Fitting an antibody to a YugN-like protein

The surface this antibody Fv covers is made of helices, strands and connecting loops, with exposed histidines lying among hydrophobic and charged side chains. It belongs to a YugN-like family protein from Bacillaceae.

Target: MQFEESRLNGKVLPFSMLEHIMHQHGIIRAGQWDYERITYDYKFEDMTNGDVYYLRIPCRVVEGEVERAHAKIEVLNPYLGKHYYPHGVEYNEEFPKNIVKHCKKLIDQIAAEIH

Starting design: VH: EVQLQQSGPELVQPGASVKISCKTSGYDFDLNRMHWVKQSHGKSLEWIGGIQPDLGMASYKQSFKDKATLTVDKSSSTAYMELNSLTSEDSAVYYCATSSLQYWGQGTLVTVSA VL: DILLTQSPAILSVSPGERVSFSCRASQSVIFGVHWFQQRINGSPRLLIEYASSLLSGIPSRFSGSGSGTDFTLTINSVESEDIADYYCQQYQSDPITFGSGTKLEIK

This is the structural model for those sequences.
């Protein structure tokens, strides 16, 4: 599921500023080898049925060098996926309304913290 | 001021379960992930997992998925961790901490009797 | 997983001496590790975020430096209240990991 109309989409900011905002929310970067693209992962599990969900916030480098912490990054459309073992994460389905509502609230809060 | 108050020490038998509480105040509990951390005697700190209180959903370090269960009670701003099937290797101090790991509870000693 | 290796395991110094704690990461930690103090019977206390950013209320004798894979915590003039274990920690990748710790002793 894509959050195409999110207030995050198209925001450009220093990488260090976004890292700090994500850190304050307990959001961690995915272990990606491609430093020209950065994805933030927010994983949560429903222990009652074993469902695993990911809110993912993709970014791309638009200026500078990631390793020097001076990069500027553009935030892309956040997306929500559900993990299906062993197939992986699926994004093209309808998700529980409480999860979608939470993700929208978190996205809006993060966007409001970007100057 | 941010405060995290954990439940008192537990002495339990092998194979039992224990549930540790972490009562919070002074910040927005619902929007902030709560972390849990294990510290065995004389050893380093090991992250167990984190829970998002407004969803009641968590994520876990793989080694703890069958050991720990994280829950919340939003009405009392309290987080819980339940440890099941206890062994002597589960004897440790357990901490709750805020999303950025800035504020910590006082710790809960769990001792599993031989 | 990002492995954090701290050395030495124990530092023994006299009051007023300068001491440095080493933390090495198994891969680059772009914004730097965080540093914690833990006194005996105490909870972890966050001292430094992002390698060098001193938290409010932490004495100015504490400082941090380093980048990439090599990070250092320094106490300019050690005081008796600094007797503690010191841990580096990374929040860059899941899972969150801590170093093995360095114990500071005062002679």
């Amino acid at each position: 599921m894509q959050f195409e109309e999110s207030r995050l989409n198209g925001k450009v900011l220093p990488f260090s500023m976004l890292e700090h905002i994500m850190h304050q929310h307990g959001i961690i970067r995915a272990g990606q080898w491609d430093y020209e693209r950065i994805t933030y992962d927010y994983k949560f599990e429903d222990m009652t049925n074993g469902d695993v969900y990911y809110l993912r916030i993709p970014c791309r480098v638009v200026e500078g060098e990631v390793e020097r912490a001076h990069a500027k990054i553009e935030v892309l459309n956040p997306y929500l996926g559900k993990h299906y073992y062993p197939h992986g994460v699926e994004y093209n389905e309808e998700f529980p309304k409480n999860i979608v509502k939470h993700c929208k609230k978190l996205i809006d809060q993060i966007a409001a913290e970007i100057h | 001021e941010v405060q995290l108050q954990q439940s008192g020490p537990e002495l339990v038998q092998p194979g039992a379960s224990v549930k540790i509480s972490c009562k919070t105040s002074g910040y927005d509990f619902d929007l902030n992930r709560m972390h849990w951390v294990k510290q065995s005697h004389g050893k380093s700190l090991e992250w167990i997992g984190g829970i998002q209180p407004d969803l009641g959903m968590a994520s876990y370090k793989q080694s703890f998925k069958d050991k720990a269960t994280l829950t919340v009670d939003k009405s009392s701003s309290t987080a819980y961790m339940e440890l099941n099937s206890l062994t002597s290797e589960d004897s440790a101090v357990y901490y709750c901490a805020t999303s950025s790991l800035q504020y910590w509870g006082q710790g809960t000693l769990v001792t599993v009797s031989a | 997983d990002i492995l954090l290796t701290q050395s030495p395991a124990i530092l023994s110094v006299s009051p007023g001496e300068r001491v440095s704690f080493s933390c090495r990461a198994s891969q680059s930690v772009i914004f730097g590790v965080h540093w914690f103090q833990q006194r005996i019977n105490g909870s972890p206390r966050l001292l430094i975020e992002y390698a060098s950013s001193l938290l409010s209320g932490i004495p100015s004798r504490f400082s941090g430096s380093g980048s990439g894979t090599d990070f250092t915590l320094t106490i300019n003039s050690v005081e008796s209240e600094d007797i503690a274990d010191y841990y580096c920690q990374q929040y860059q990748s899941d899972p969150i990991t801590f170093g093995s710790g360095t114990k500071l002793e005062i002679k």

The structures and binding effects described here may be plausible, but all are computed and none is measured. Antibody residues are marked VH or VL and numbered sequentially along each chain; unmarked residues are the target's. Each candidate is compared with the reference, the best design so far.

What does VH S99M do in CDR-H3? It is predicted to diminish binding. Serine hydrogen-bonds to the backbone of Q24, whereas methionine can only lie against that residue. VH L31 and VH S100 gain hydrogen bonds, but VH S59 leaves K43 and VL I30 leaves F15 and V66. These losses may outweigh the gains, and the starting design remains the reference.

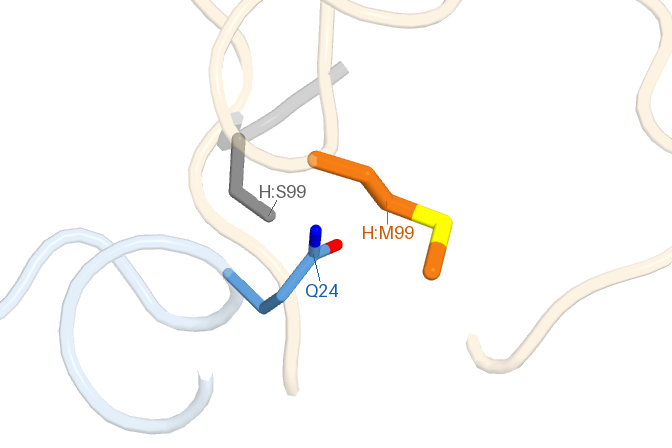
VH S99M beside Q24, with the old side chain gray, the new one orange and target residues blue. Each close-up shows one of several predicted models, with close polar atoms joined by dashes; the text counts only contacts that most of the models share.

How does VH M57F fare in CDR-H2? This swap is expected to reduce affinity sharply and is dropped. Methionine rests against F44, E45, D46 and I99. The candidate has no reliable modelled placement, so its contacts cannot explain the result.

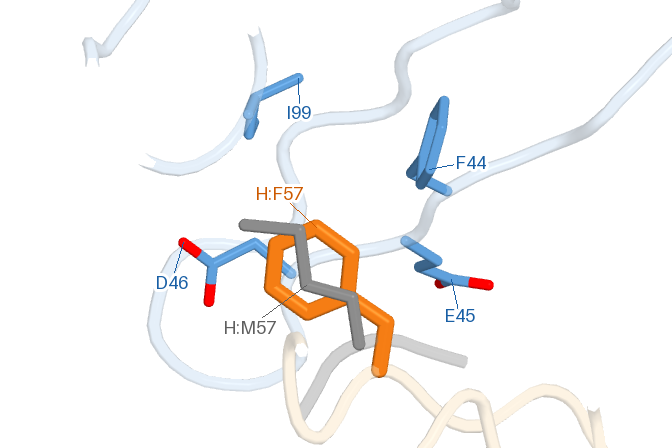
VH M57F with F44, E45, D46 and I99.

What follows from combining VH S59T, VL F31I and VL S93F? The candidate is predicted to bind far worse and is discarded. In the reference, VH S59 meets K43, VL F31 covers F15, S16, E19 and A69, and VL S93 grazes I28 and R29. No dependable complex emerges, and no single swap can be blamed.

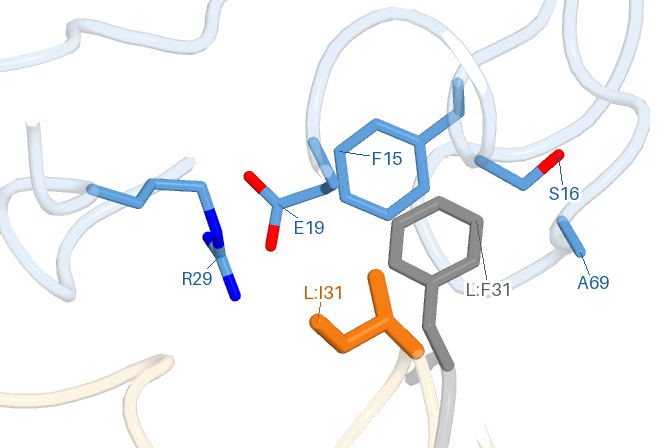
VL F31I near F15, S16, E19, R29 and A69.

And VH L31G with VH R33K and VH L55N? A large drop in affinity is expected, so the reference stands. The leucines supply hydrophobic contact, VH L31 with K105 and VH L55 with F44, N98 and H102, while VH R33 touches Y42 and hydrogen-bonds to the K43 backbone. Glycine and asparagine offer less nonpolar surface, a possible cause, though the new binding geometry is uncertain.

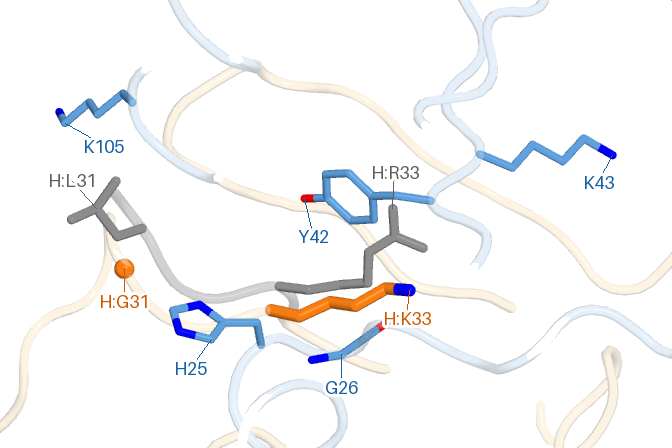
VH R33K and VH L31G, overlaid on the earlier pose, near H25, Y42, K43 and K105.

What about VH L55H, VH S100Y and VL D94K together? They are predicted to diminish binding greatly, and none is kept. Besides replacing leucine at F44, they enlarge the serine beside H23 and Q24 and reverse the charge beside I28. Crowding is conceivable, but there is no trustworthy structure to confirm it.

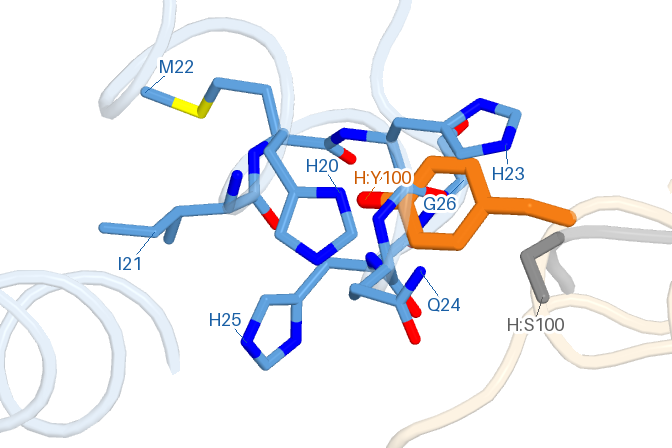
VH S100Y, overlaid on the earlier pose, near H23, Q24, H25 and G26.

How do VH Q52L, VH Q102E and VL F31E perform as a set? They are expected to enhance affinity, making this candidate the reference. VH L52 keeps glutamine's contact with H102 but gives up Y42. VH E102 accepts a hydrogen bond from Q24, where glutamine had no steady partner. VL E31 leaves the patch around F15 and just reaches R29, whose positive charge may suit it. The credit belongs to the set.

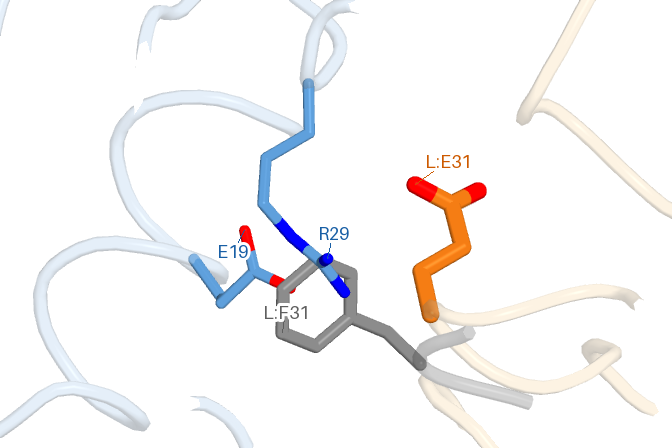
VL F31E with E19 and R29.

Does VH S100G change anything? Predicted binding stays about the same, and serine is retained. Its contacts with H23 and Q24 give way to a hydrogen bond from glycine's backbone to H23, suggesting that the main chain can compensate here.

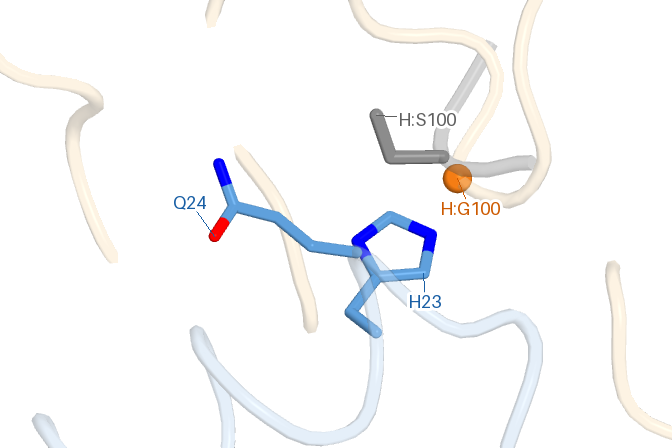
VH S100G beside H23 and Q24.

What is the effect of VL S93T in CDR-L3? Affinity is expected to hold roughly level, so the reference is unchanged. Neither side chain touches the target consistently, which probably leaves the added methyl group little to do.

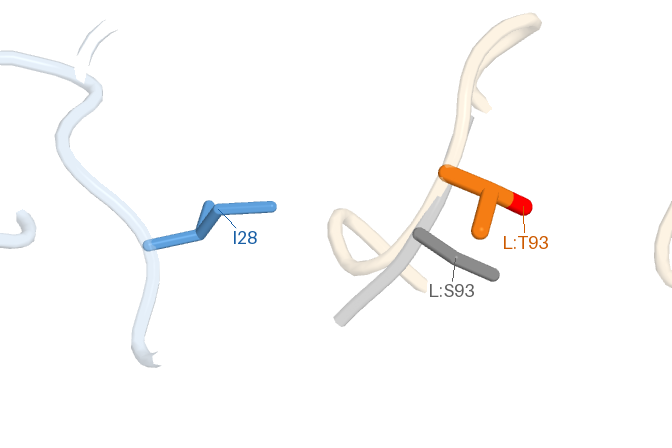
VL S93T near I28.

Where do VH L31S, VH S100R and VL Y50H lead? This candidate is predicted to bind much worse and is set aside. It shortens the leucine lying on K105 and Q109, puts a long cation beside H23 and Q24, and replaces a tyrosine that contacts H23 and hydrogen-bonds to the E19 backbone. With no convincing placement, the cause remains open.

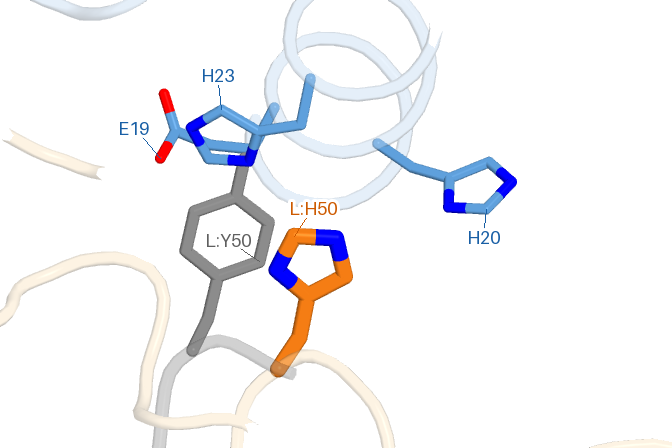
VL Y50H with E19, H20 and H23.

What does VH M57F do in the present reference? Here it is predicted to boost binding, and it is carried forward. Phenylalanine meets the same F44, E45, D46 and I99 as methionine, perhaps covering them better with its flat ring. Since the same swap fared badly before, its value apparently depends on the surrounding design, in a way the contacts do not explain.

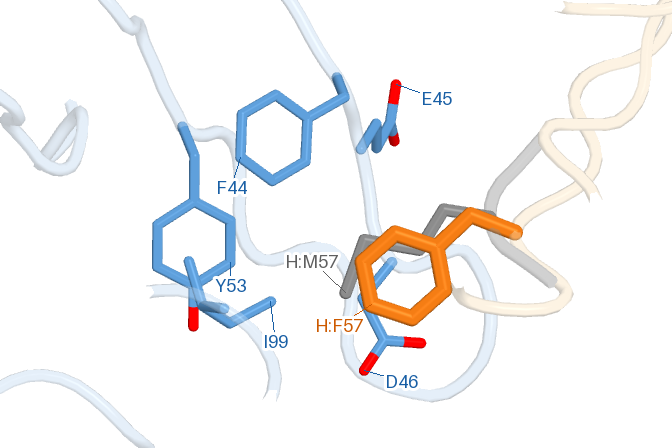
VH M57F among F44, E45, D46, Y53 and I99.

And VH S99M in this background? It is expected to enhance affinity and joins the reference. Serine's hydrogen bond, now to the G26 backbone, is exchanged for methionine's contact with Q24. VH S100 gains hydrogen bonds to the H23 and G26 backbones, and VH N32 to H25, although VH R33 loses its bond to K43. Methionine also met Q24 in the earlier candidate, so the difference likely lies in how its neighbors settle.

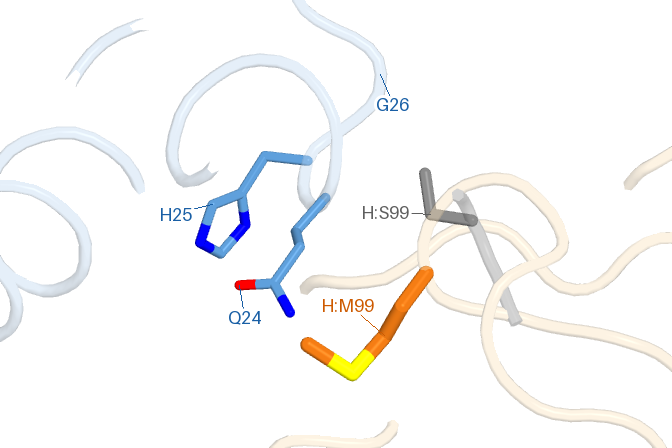
VH S99M with Q24, H25 and G26.

What happens with VL Y91E in CDR-L3? The candidate is predicted to bind better and becomes the reference. Tyrosine lay against G26; glutamate instead contacts and hydrogen-bonds to H23, whose imidazole is a natural partner for a carboxylate. VL E31 also forms a salt bridge with R29, and both changes may contribute.

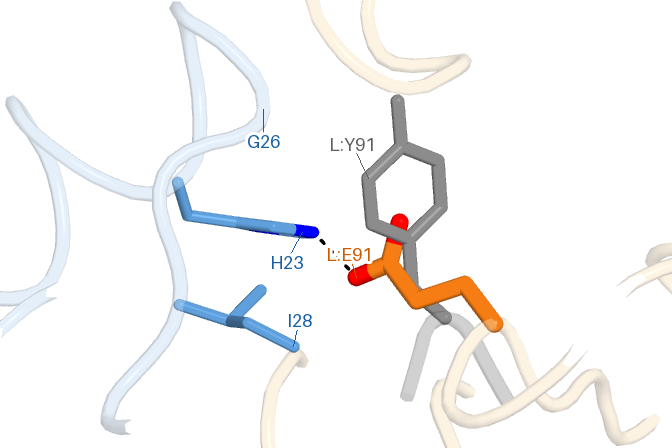
VL Y91E with H23, G26 and I28.

How does VL E31D compare? Little change in affinity is expected, and glutamate stays. The shorter aspartate loses nonpolar contact with R29 but preserves the salt bridge, suggesting that charge matters more than length.

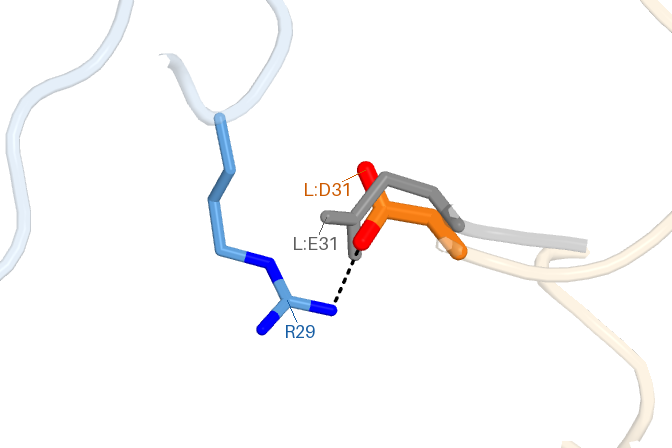
VL E31D beside R29.

What does VH L31I bring to CDR-H1? It is predicted to bind about equally well and is not adopted. Isoleucine adds H102 and L106 to leucine's contacts with K105 and Q109, yet touching more of this helix brings no evident benefit.

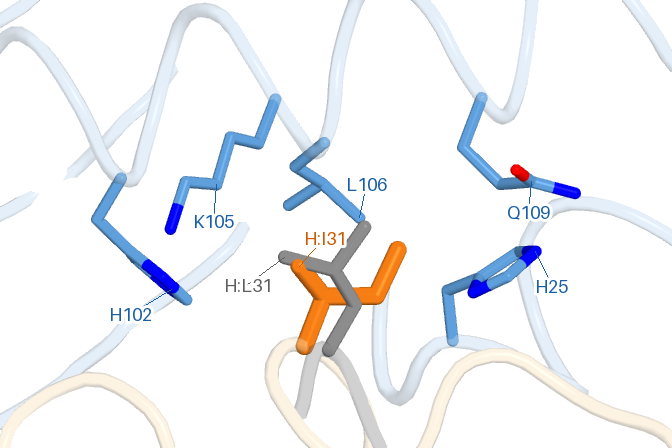
VH L31I with H25, H102, K105, L106 and Q109.

What comes of VH E102A? The swap is expected to reduce affinity, so glutamate remains. Alanine cannot make the side-chain hydrogen bond to Q24 and only brushes that residue. This supports a role for the bond, though it does not show how much VH Q102E contributed to the earlier set.

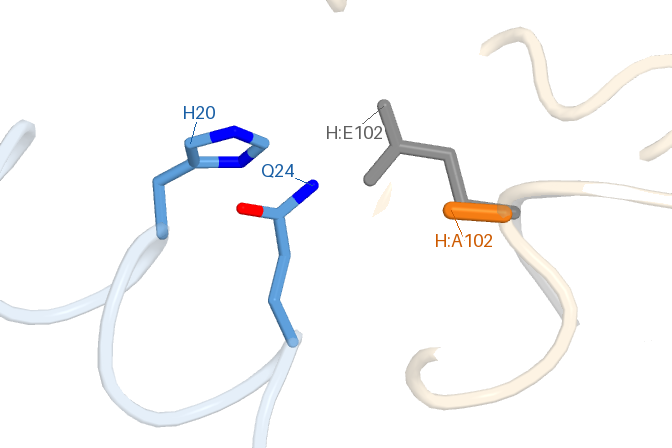
VH E102A near H20 and Q24.

How does VH L31M fare? It is predicted to diminish binding, and leucine is kept. Methionine reaches the same helix residues as isoleucine did, and VH D28 gains a hydrogen bond to Q109, but VH N32 loses its bond to H25. That loss, or the cost of ordering a flexible side chain, may explain why it trails both branched residues.

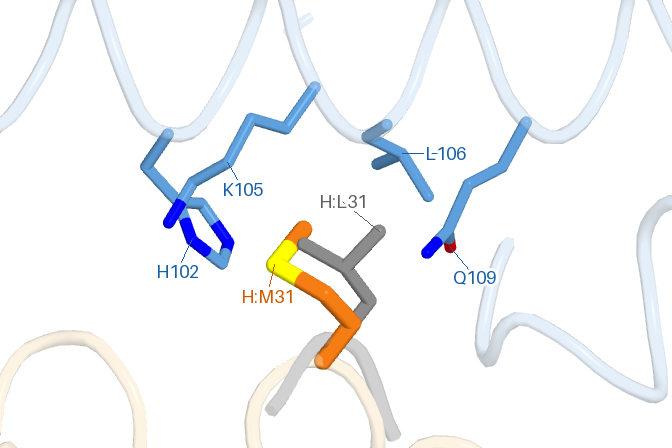
VH L31M with H102, K105, L106 and Q109.

What does VH D54Y do in CDR-H2? A steep fall in binding is predicted, and the swap is rejected. Aspartate hydrogen-bonds to H102 and forms a salt bridge with K105. Tyrosine removes the charge and adds bulk, either of which could matter, but the candidate cannot be placed with confidence.

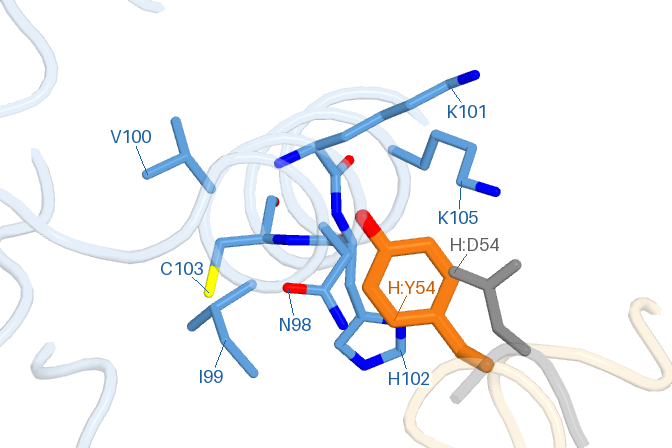
VH D54Y, overlaid on the earlier pose, near N98, K101, H102 and K105.

The best design overall carries VH Q52L, VH M57F, VH S99M, VH Q102E, VL F31E and VL Y91E. It is predicted to bind far better than the starting design, with a confidently modelled interface.

Final design: VH: EVQLQQSGPELVQPGASVKISCKTSGYDFDLNRMHWVKQSHGKSLEWIGGILPDLGFASYKQSFKDKATLTVDKSSSTAYMELNSLTSEDSAVYYCATMSLEYWGQGTLVTVSA VL: DILLTQSPAILSVSPGERVSFSCRASQSVIEGVHWFQQRINGSPRLLIEYASSLLSGIPSRFSGSGSGTDFTLTINSVESEDIADYYCQQEQSDPITFGSGTKLEIK

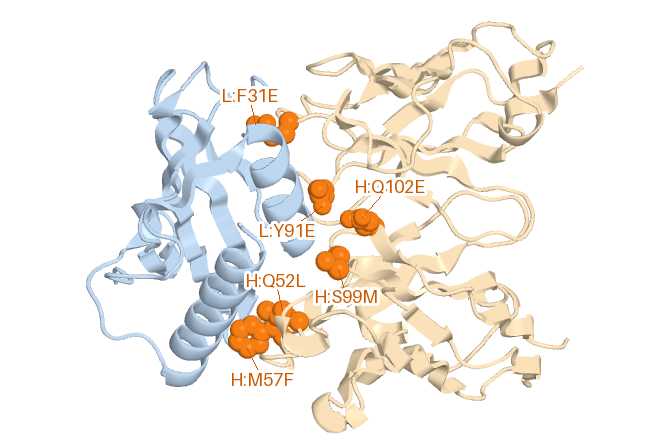
The final complex, with the target pale blue, the binder pale orange and changed side chains as orange spheres.

For this target, the predictions favor acidic side chains facing its basic and polar residues: VH D54 at H102 and K105, VH E102 at Q24, VL E91 at H23, and either VL E31 or VL D31 at R29. VL E49 and VL Y50 complete the contact around E19, H20 and H23.

They also favor hydrophobic cover from VH L55 and VH F57 over F44 and I99, VH L52 at H102, VH M99 at Q24, and a branched residue at VH 31 along K105 and Q109. VH F57 and VH M99 help only once other swaps are in place. Serine or glycine suits VH 100.

The predictions discourage tyrosine at VH 54, alanine at VH 102 and methionine at VH 31. Bulky residues at VH 100, polar ones at VH 55 and very small ones at VH 31 also warrant caution, although they appear only in combination with other swaps.